Design review of a minibinder against a YolD-like protein

The surface covered by the binder was mainly one helical stretch of a YolD-like family protein from an unclassified Psychrobacillus, together with neighbouring strand, loop and short-helix residues. It mixed glutamates with aromatic and aliphatic side chains, and the 63-residue binder lay against it chiefly through its second helix.

Target sequence, possibly a single domain of the protein: MMLPEHVSLLREYYEEVKKEPKPVLTEYDYVMISETLELAYTSKGDTKIKRWKNGHYIYNRGTIEEIDAKHRTIHLHDPFYLIPIKLEEIVDITIMD

Starting binder sequence: QEPNLEGYSPEEKFYIRVKMAKERIRKSGINPKTAAGRAAIKAMKARIKARAIIYKILRALHQ

Modelled complex:
């Protein structure tokens, strides 16, 4: 039987060392990301990007100011920063209304 | 070599997407004989091409 303080310590340790597995994308994910990314760029819509990097999910929100296919990056502008995001990091993208 | 629906290759999926998007242009009712119509069609085709390029990059990066 585990004591409450032991459960809390184990959870904290697990969260500190835990890395998420790299997501496996499907053909439909590639289709949806490509379509949504182009639309977000063309419309300059408020866009949320979910990316996976170094074992962790990172969320960014802003407008897509540039898609640099040659360097395989996009540039996301939020009110404070212009953020370079590698295409390989993107696992989901949603245009907010 | 003839593709089947269950075994779509990346090239076939790229071709199918382009064909479907061009069909949507034809069904859009845009008049291709006006300057405005030609500009709109050109913009739509440019968007189709951009999506296809991004798709090919994403697929290559995840293979």
């Amino acid at each position: 039987m585990m004591l409450p303080e032991h459960v809390s310590l184990l959870r904290e340790y697990y969260e500190e060392v835990k890395k998420e597995p790299k997501p496996v994308l499907t053909e439909y994910d590639y289709v949806m990301i490509s379509e949504t990314l182009e639309l977000a760029y063309t419309s300059k819509g408020d866009t949320k990007i979910k990316r996976w990097k170094n074992g962790h999910y990172i969320y960014n929100r802003g407008t897509i100011e540039e898609i640099d296919a040659k360097h395989r990056t996009i540039h996301l502008h939020d009110p404070f920063y212009l953020i370079p995001i590698k295409l390989e990091e993107i696992v989901d993208i949603t245009i907010m209304d | 070599q003839e593709p089947n629906l269950e075994g779509y290759s990346p090239e076939e999926k790229f071709y199918i997407r382009v064909k479907m998007a061009k069909e949507r242009i034809r069904k859009s009712g845009i008049n291709p004989k006006t300057a405005a119509g030609r500009a709109a069609i050109k913009a739509m085709k440019a968007r189709i091409k951009a999506r296809a390029i991004i798709y090919k990059i994403l697929r290559a990066l995840h293979q």

All structures and outcomes here were computed predictions, not laboratory measurements. Each candidate was made from, and compared with, the best design so far, called the incumbent.

1. With leucine in place of Ala50, predicted affinity increased. The alanine, on the second helix, had only grazed the target's Glu38, whereas leucine packed against Glu38, Tyr41 and Ile67. The larger nonpolar side chain probably filled space that a methyl group could not reach. This candidate became the incumbent.

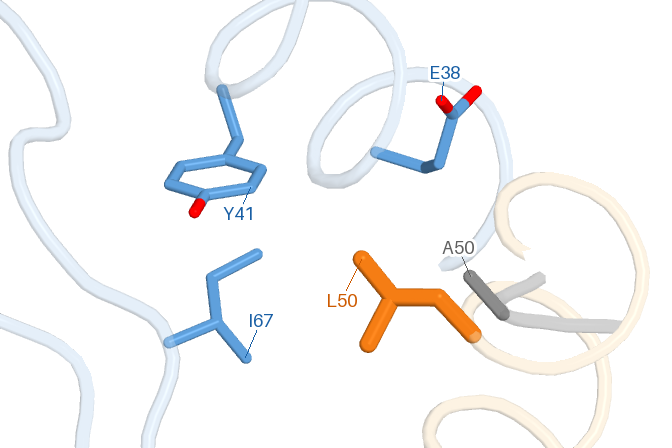
Leucine in place of Ala50 beside target Glu38, Tyr41 and Ile67, with the old side chain gray, the new one orange and target residues blue. Here and below, any dashes link polar atoms that lie close in one sampled model; a bond that most other predictions lack is treated as absent in the text.

2. Glycine in place of Pro10, with glutamate in place of Leu50, was predicted to be severely damaging. No reliable binding pose emerged. Pro10, on the first helix, had rested on the target's Glu27. Glycine may have loosened that helix, while glutamate would have brought negative charge beside the target's Glu38 and nonpolar Ile67. Either could have been responsible, and neither was kept.

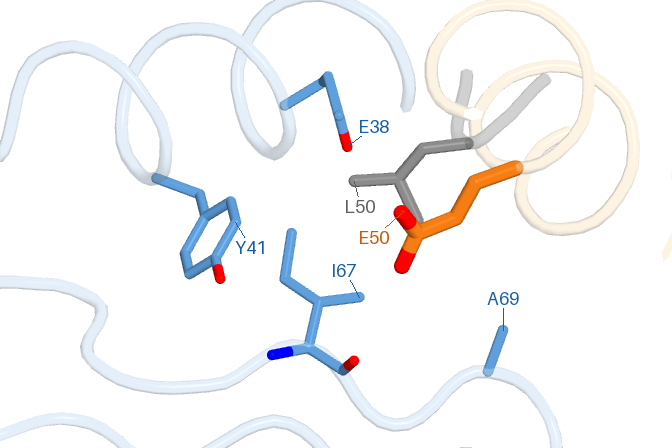
Glutamate in place of Leu50, with target Glu38, Tyr41, Ile67 and Ala69.

3. Isoleucine in place of Arg47 and asparagine in place of His62 made predicted binding far weaker. The binder could no longer be placed with confidence. Arg47 had formed a salt bridge with the target's Glu38 and touched Thr42, while His62 had lain against the target's Leu25 and Tyr30. Both ends of the binding stretch changed at once, so their effects could not be separated.

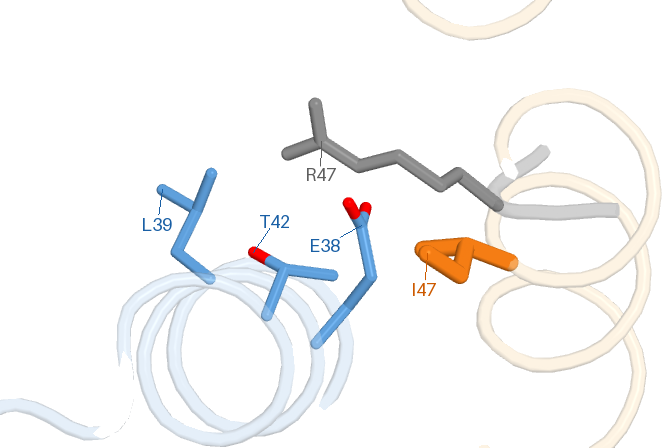
Isoleucine in place of Arg47, with target Glu38, Leu39 and Thr42.

4. The candidate with phenylalanine in place of Tyr55 and glutamate in place of Arg59 was inferior by the score. Phenylalanine preserved the ring's contacts with the target's Tyr30 and Val31 but lacked the hydroxyl that had hydrogen-bonded to Glu27. At position 59, a salt bridge to that same glutamate gave way to two negative charges close together. Repulsion was a plausible cause, though it was not tested alone.

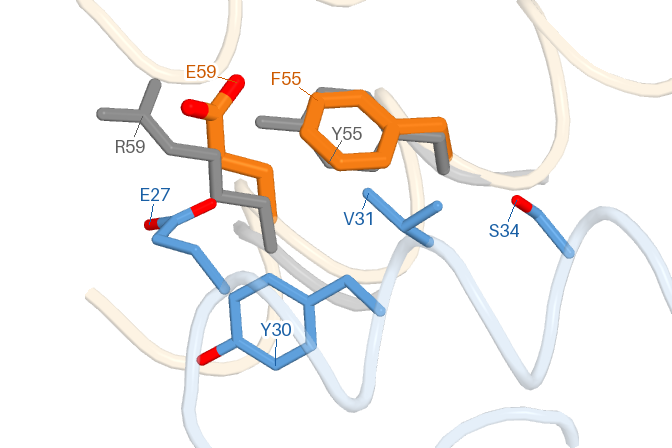
Phenylalanine in place of Tyr55 and glutamate in place of Arg59, with target Glu27, Tyr30 and Val31.

5. Predicted affinity decreased with leucine in place of both Arg47 and Ile54. Leu47 reached the target's Tyr41 but gave up the salt bridge to Glu38, and the binder's Leu50 lost touch with Glu38 too. Leu54 added the target's Leu87 to its contacts with Ser34, Leu37 and Ile67, and the binder's Arg51 gained a salt bridge to Glu35. These gains apparently did not offset the losses around Glu38.

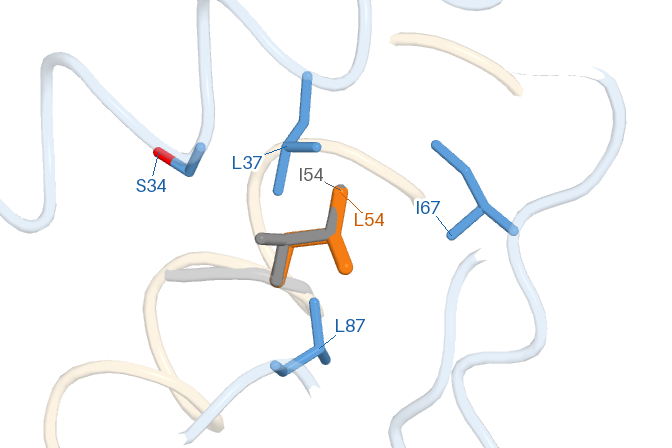
Leucine in place of Ile54, with target Ser34, Leu37, Ile67 and Leu87.

6. Lysine in place of Arg47, together with glutamine in place of Ile57, gave weaker predicted binding. Although still positive, the lysine lost the salt bridge to the target's Glu38 and the contact with Thr42. Glutamine hydrogen-bonded to the target's Arg72 but left Ala69 and Leu87, which isoleucine had covered. One polar bond may have been poor compensation for that nonpolar packing.

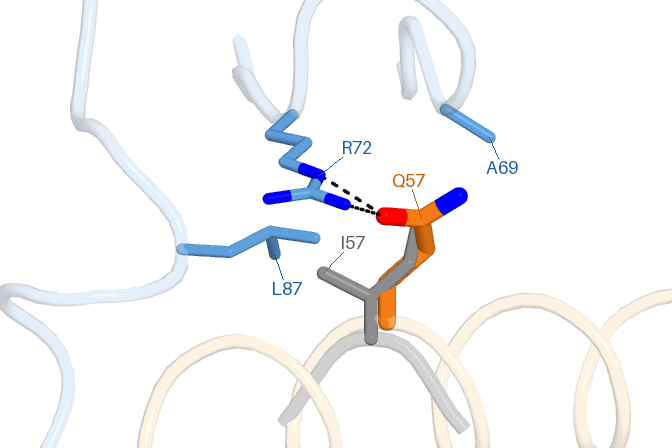
Glutamine in place of Ile57, with target Ala69, Arg72 and Leu87.

7. When leucine stood in place of Arg51, predicted affinity decreased sharply. The model found no dependable pose. Arginine had lain against the target's Glu35 and Glu38 and formed a salt bridge with the latter. As this was the only substitution, it suggested that this acidic patch needed a long, positive partner at position 51.

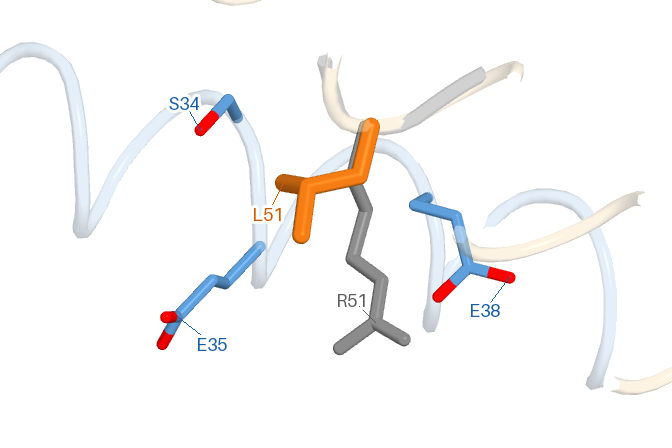
Leucine in place of Arg51, with target Ser34, Glu35 and Glu38.

8. Valine in place of Ala52 and phenylalanine in place of Tyr55 were together predicted to be highly advantageous. Neither residue at position 52 made steady contact with the target. Phe55 stayed on the target's Tyr30 and Val31, while Glu27 lost both its hydrogen bond from position 55 and its salt bridge from Arg59. On the binder's first helix, Pro10 gained the target's Tyr28 and Glu11 met Glu27 despite their like charges. The helices may have settled differently, but the contacts did not readily explain so large a gain. Both substitutions entered the incumbent.

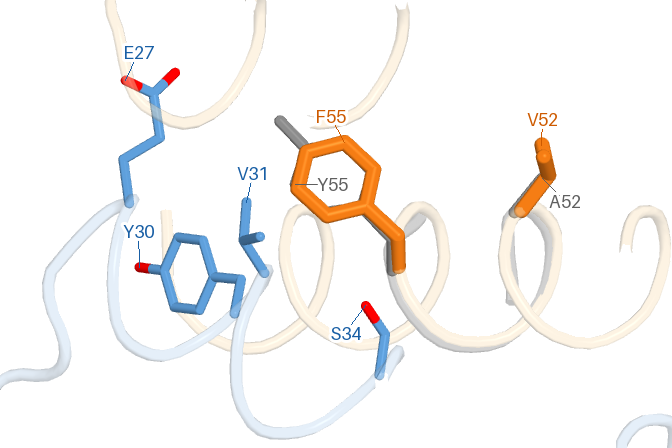
Phenylalanine in place of Tyr55 and valine in place of Ala52, with target Glu27, Tyr30 and Val31.

9. With lysine in place of Leu58 and glutamate in place of Leu61, the design was far inferior by the score. Leu58 had packed among the target's Tyr30, Ile33, Ser34 and Leu87; lysine kept the first two and hydrogen-bonded to the backbone of Leu87 and Ile90. Glu61 left Leu87 and bonded to the backbone of the target's Glu88, close to its negative side chain. Putting charges on this largely nonpolar patch probably cost more than the hydrogen bonds returned.

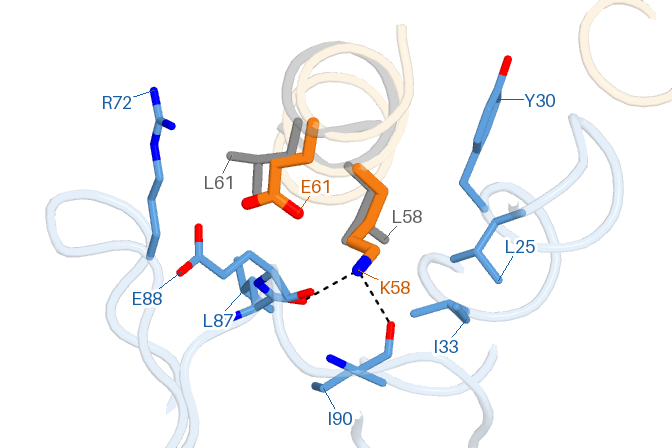
Lysine in place of Leu58 and glutamate in place of Leu61, with target Tyr30, Ile33, Leu87, Glu88 and Ile90.

10. Predicted binding was weaker with tyrosine in place of Pro10 and lysine in place of Leu61. Tyrosine touched the same target residues as proline, Glu27 and Tyr28. Lysine formed a salt bridge with the target's Glu88, but it approached the positive Arg72 and abandoned Leu87, and the binder's Leu58 lost Tyr30. Both charges tried at position 61 had now forfeited the Leu87 contact, which pointed toward a nonpolar preference.

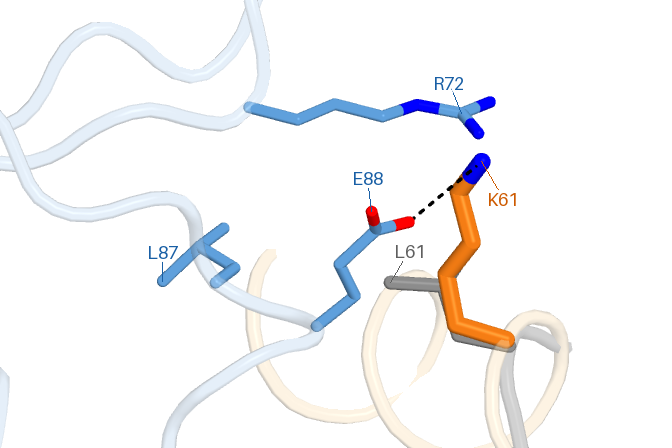
Lysine in place of Leu61, with target Arg72, Leu87 and Glu88.

11. Arginine in place of Met44 and isoleucine in place of Leu61 were predicted to be tolerated, with no clear change. Position 44 had no lasting target contact in either form. Isoleucine covered the target's Leu87 and Glu88 as leucine had, consistent with their similar size and chemistry. The incumbent stayed.

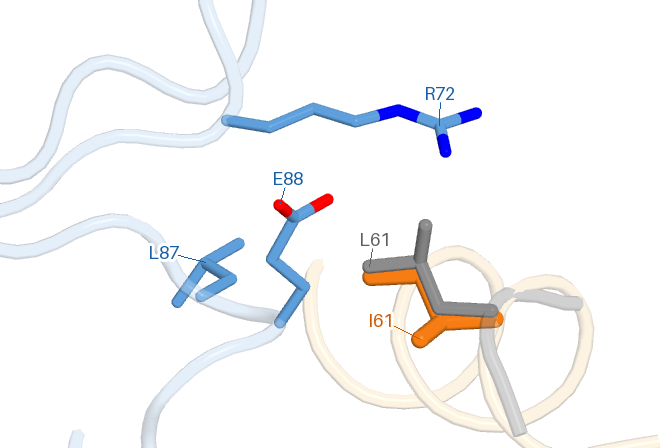
Isoleucine in place of Leu61, with target Arg72, Leu87 and Glu88.

12. Leucine in place of Arg47, paired with isoleucine in place of Leu61, left predicted affinity about the same. Leu47 traded the target's Glu38 for Tyr41 and kept Thr42, while Ile61 preserved the existing contacts. The binder's Leu50 and Ile54 also lost some packing. The salt bridge from position 47 therefore seemed dispensable in this background, but neither substitution was adopted.

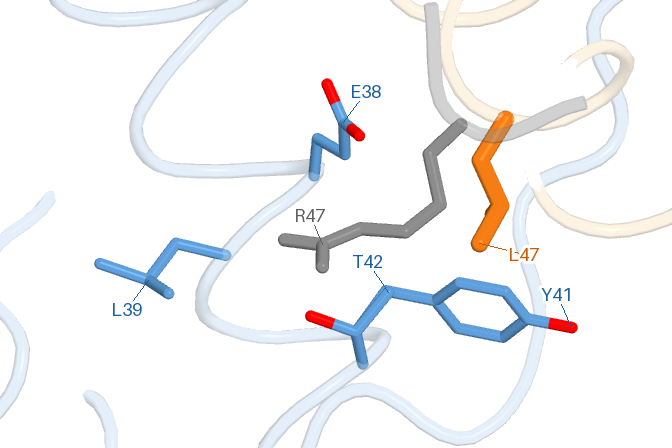
Leucine in place of Arg47, with target Glu38, Tyr41 and Thr42.

13. Lysine in place of Arg17 and phenylalanine in place of His62 were jointly predicted to be damaging. Lys17, on the first helix, maintained the salt bridge to the target's Glu35. Phe62 kept the histidine's contacts with the target's Leu25 and Tyr30 and added Glu88, while the binder's Arg59 slipped off Tyr30. Such modest differences left the decline largely unexplained.

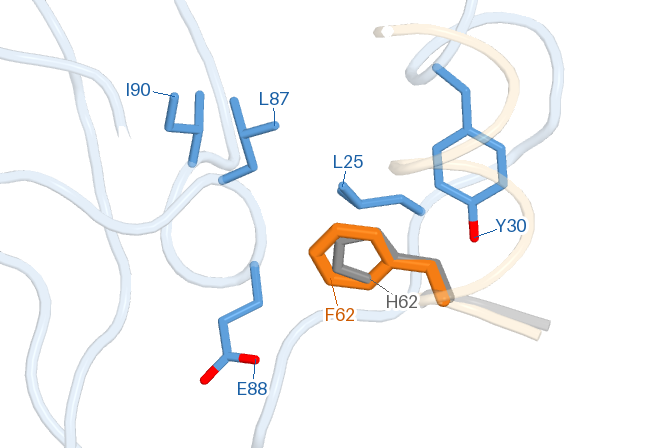
Phenylalanine in place of His62, with target Leu25, Tyr30 and Glu88.

14. A candidate carrying leucine in place of Ile54 and isoleucine in place of Leu61 was superior by the score. Leu54 retained the target's Ser34 and Ile67, released Leu37, and gained Glu38 and Leu87. Ile61 stayed on Leu87 and Glu88, although the binder's Leu58 lost Tyr30. Because Ile61 had appeared in two neutral candidates, Leu54 was the likelier contributor, but it had fared worse alongside Leu47 in candidate 5, so context probably mattered. Both substitutions were carried forward.

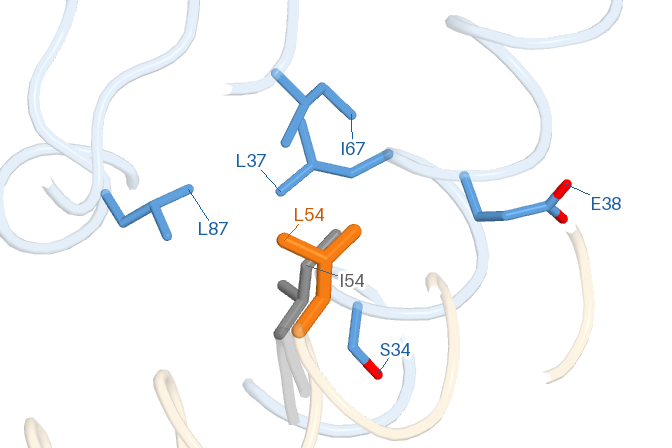
Leucine in place of Ile54, with target Ser34, Leu37, Glu38, Ile67 and Leu87.

15. With lysine in place of Ser9 and tryptophan in place of Arg17, predicted binding was much weaker. Ser9, in a loop, had only brushed the target's Glu27, but Arg17 had formed a salt bridge with Glu35. Neither replacement held a steady target contact, and the binder's Phe14 also came away from Glu35. Arg51 picked up a salt bridge to that glutamate, which apparently could not make up for the first helix's lost contacts.

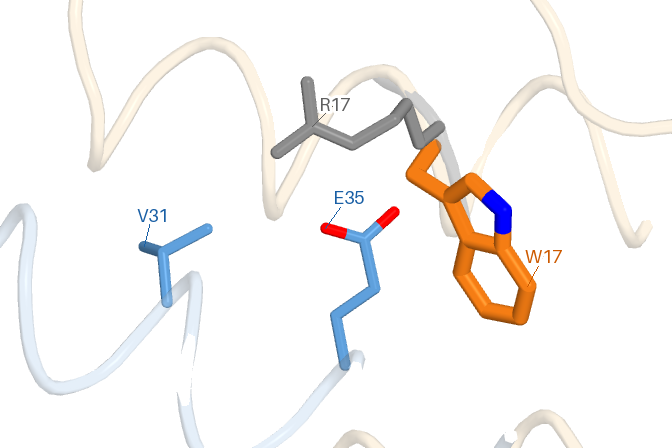
Tryptophan in place of Arg17, with target Val31 and Glu35.

16. Lysine in place of Glu11 and alanine in place of Leu58 decreased predicted affinity. Lys11 removed a like-charge pairing with the target's Glu27 and made a backbone hydrogen bond to it, which looked favorable. Alanine, however, touched only the target's Tyr30, where leucine had covered Ile33, Ser34 and Leu87. That lost packing was the more probable cause.

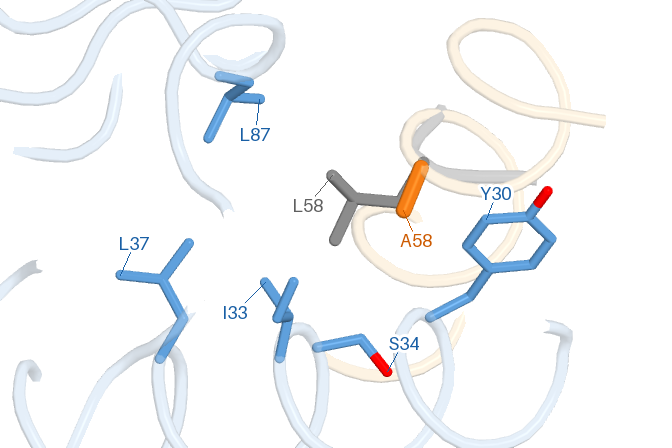
Alanine in place of Leu58, with target Tyr30, Ile33, Ser34 and Leu87.

17. Aspartate in place of Glu2 left predicted binding essentially unchanged. The substitution preserved the charge at a loop position that made no persistent target contact before or after. It was not kept.

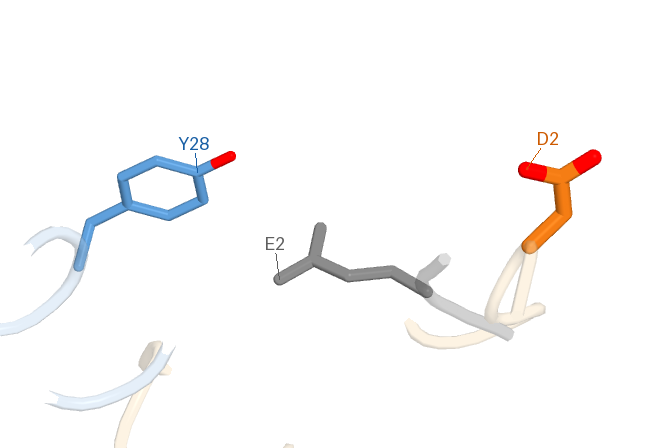
Aspartate in place of Glu2, with target Tyr28.

18. Tryptophan in place of Phe14 was predicted to be very damaging. Phenylalanine had packed from the first helix onto the target's Val31 and Glu35, whereas tryptophan found no steady contact, and the binder's Glu11 lost its packing on Glu27. The second helix gained a few contacts and lost one. The larger ring probably did not fit and displaced the first helix.

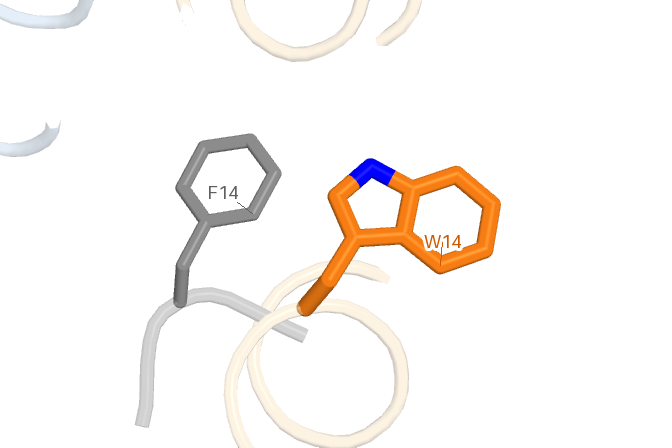
Tryptophan in place of Phe14, with the old binder laid onto the new pose and no target residue near enough to draw.

19. Methionine in place of Ile57, with asparagine in place of His62, was inferior by the score. Methionine kept the target's Ala69 and Leu87 but lost Arg72, which the binder's Ile61 now touched. Asparagine kept the target's Tyr30 but lost Leu25. Thinner packing at either position could have accounted for the decline, and the incumbent remained.

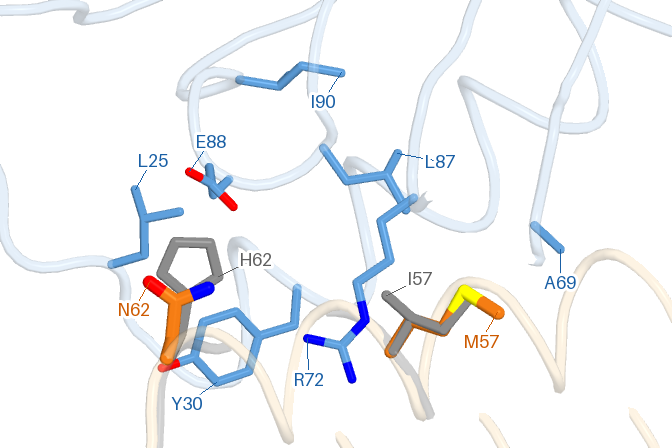
Methionine in place of Ile57 and asparagine in place of His62, with target Leu25, Tyr30, Ala69, Arg72 and Leu87.

The best design overall was candidate 14, which differed from the start by Leu50, Val52, Leu54, Phe55 and Ile61. Its predicted binding was far stronger than that of the starting binder, and its interface was modelled with confidence.

Final binder sequence: QEPNLEGYSPEEKFYIRVKMAKERIRKSGINPKTAAGRAAIKAMKARIKLRVILFKILRAIHQ

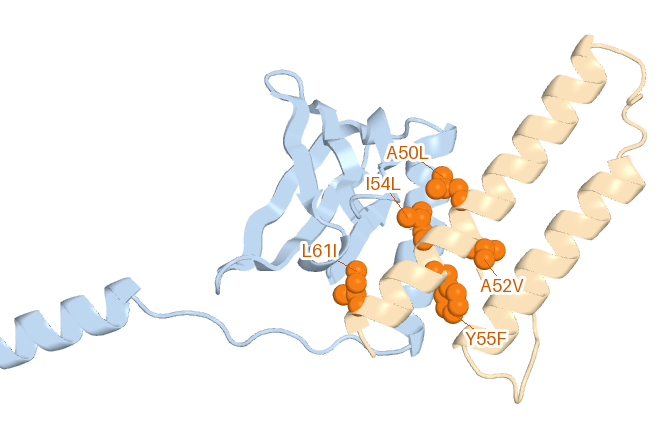
The whole final complex, with the target pale blue, the binder pale orange and side chains that differ from the start as orange spheres.

For this target, the predictions favored a second helix with sizeable aliphatic side chains at binder positions 50, 54, 57, 58 and 61, covering the target's Ile33, Tyr41, Ile67, Ala69 and Leu87. They favored Phe55 over the target's Tyr30 and Val31 when paired with Val52, and keeping His62 beside Leu25 and Tyr30. The target's Glu35 and Glu38 were best served by positive partners, most clearly Arg51 and probably Arg17, while position 47 could accept leucine in one background. On the first helix, Phe14 was preferred to the bulkier tryptophan.

The predictions argued against leucine at 51 and tryptophan at 14, each tested alone. On the less direct evidence of paired substitutions, they also disfavored charge at 50, 58 or 61, glutamine at 57, alanine at 58, and glutamate at 59 beside the target's Glu27. New hydrogen bonds or salt bridges brought no predicted benefit in candidates that gave up nonpolar packing to make them.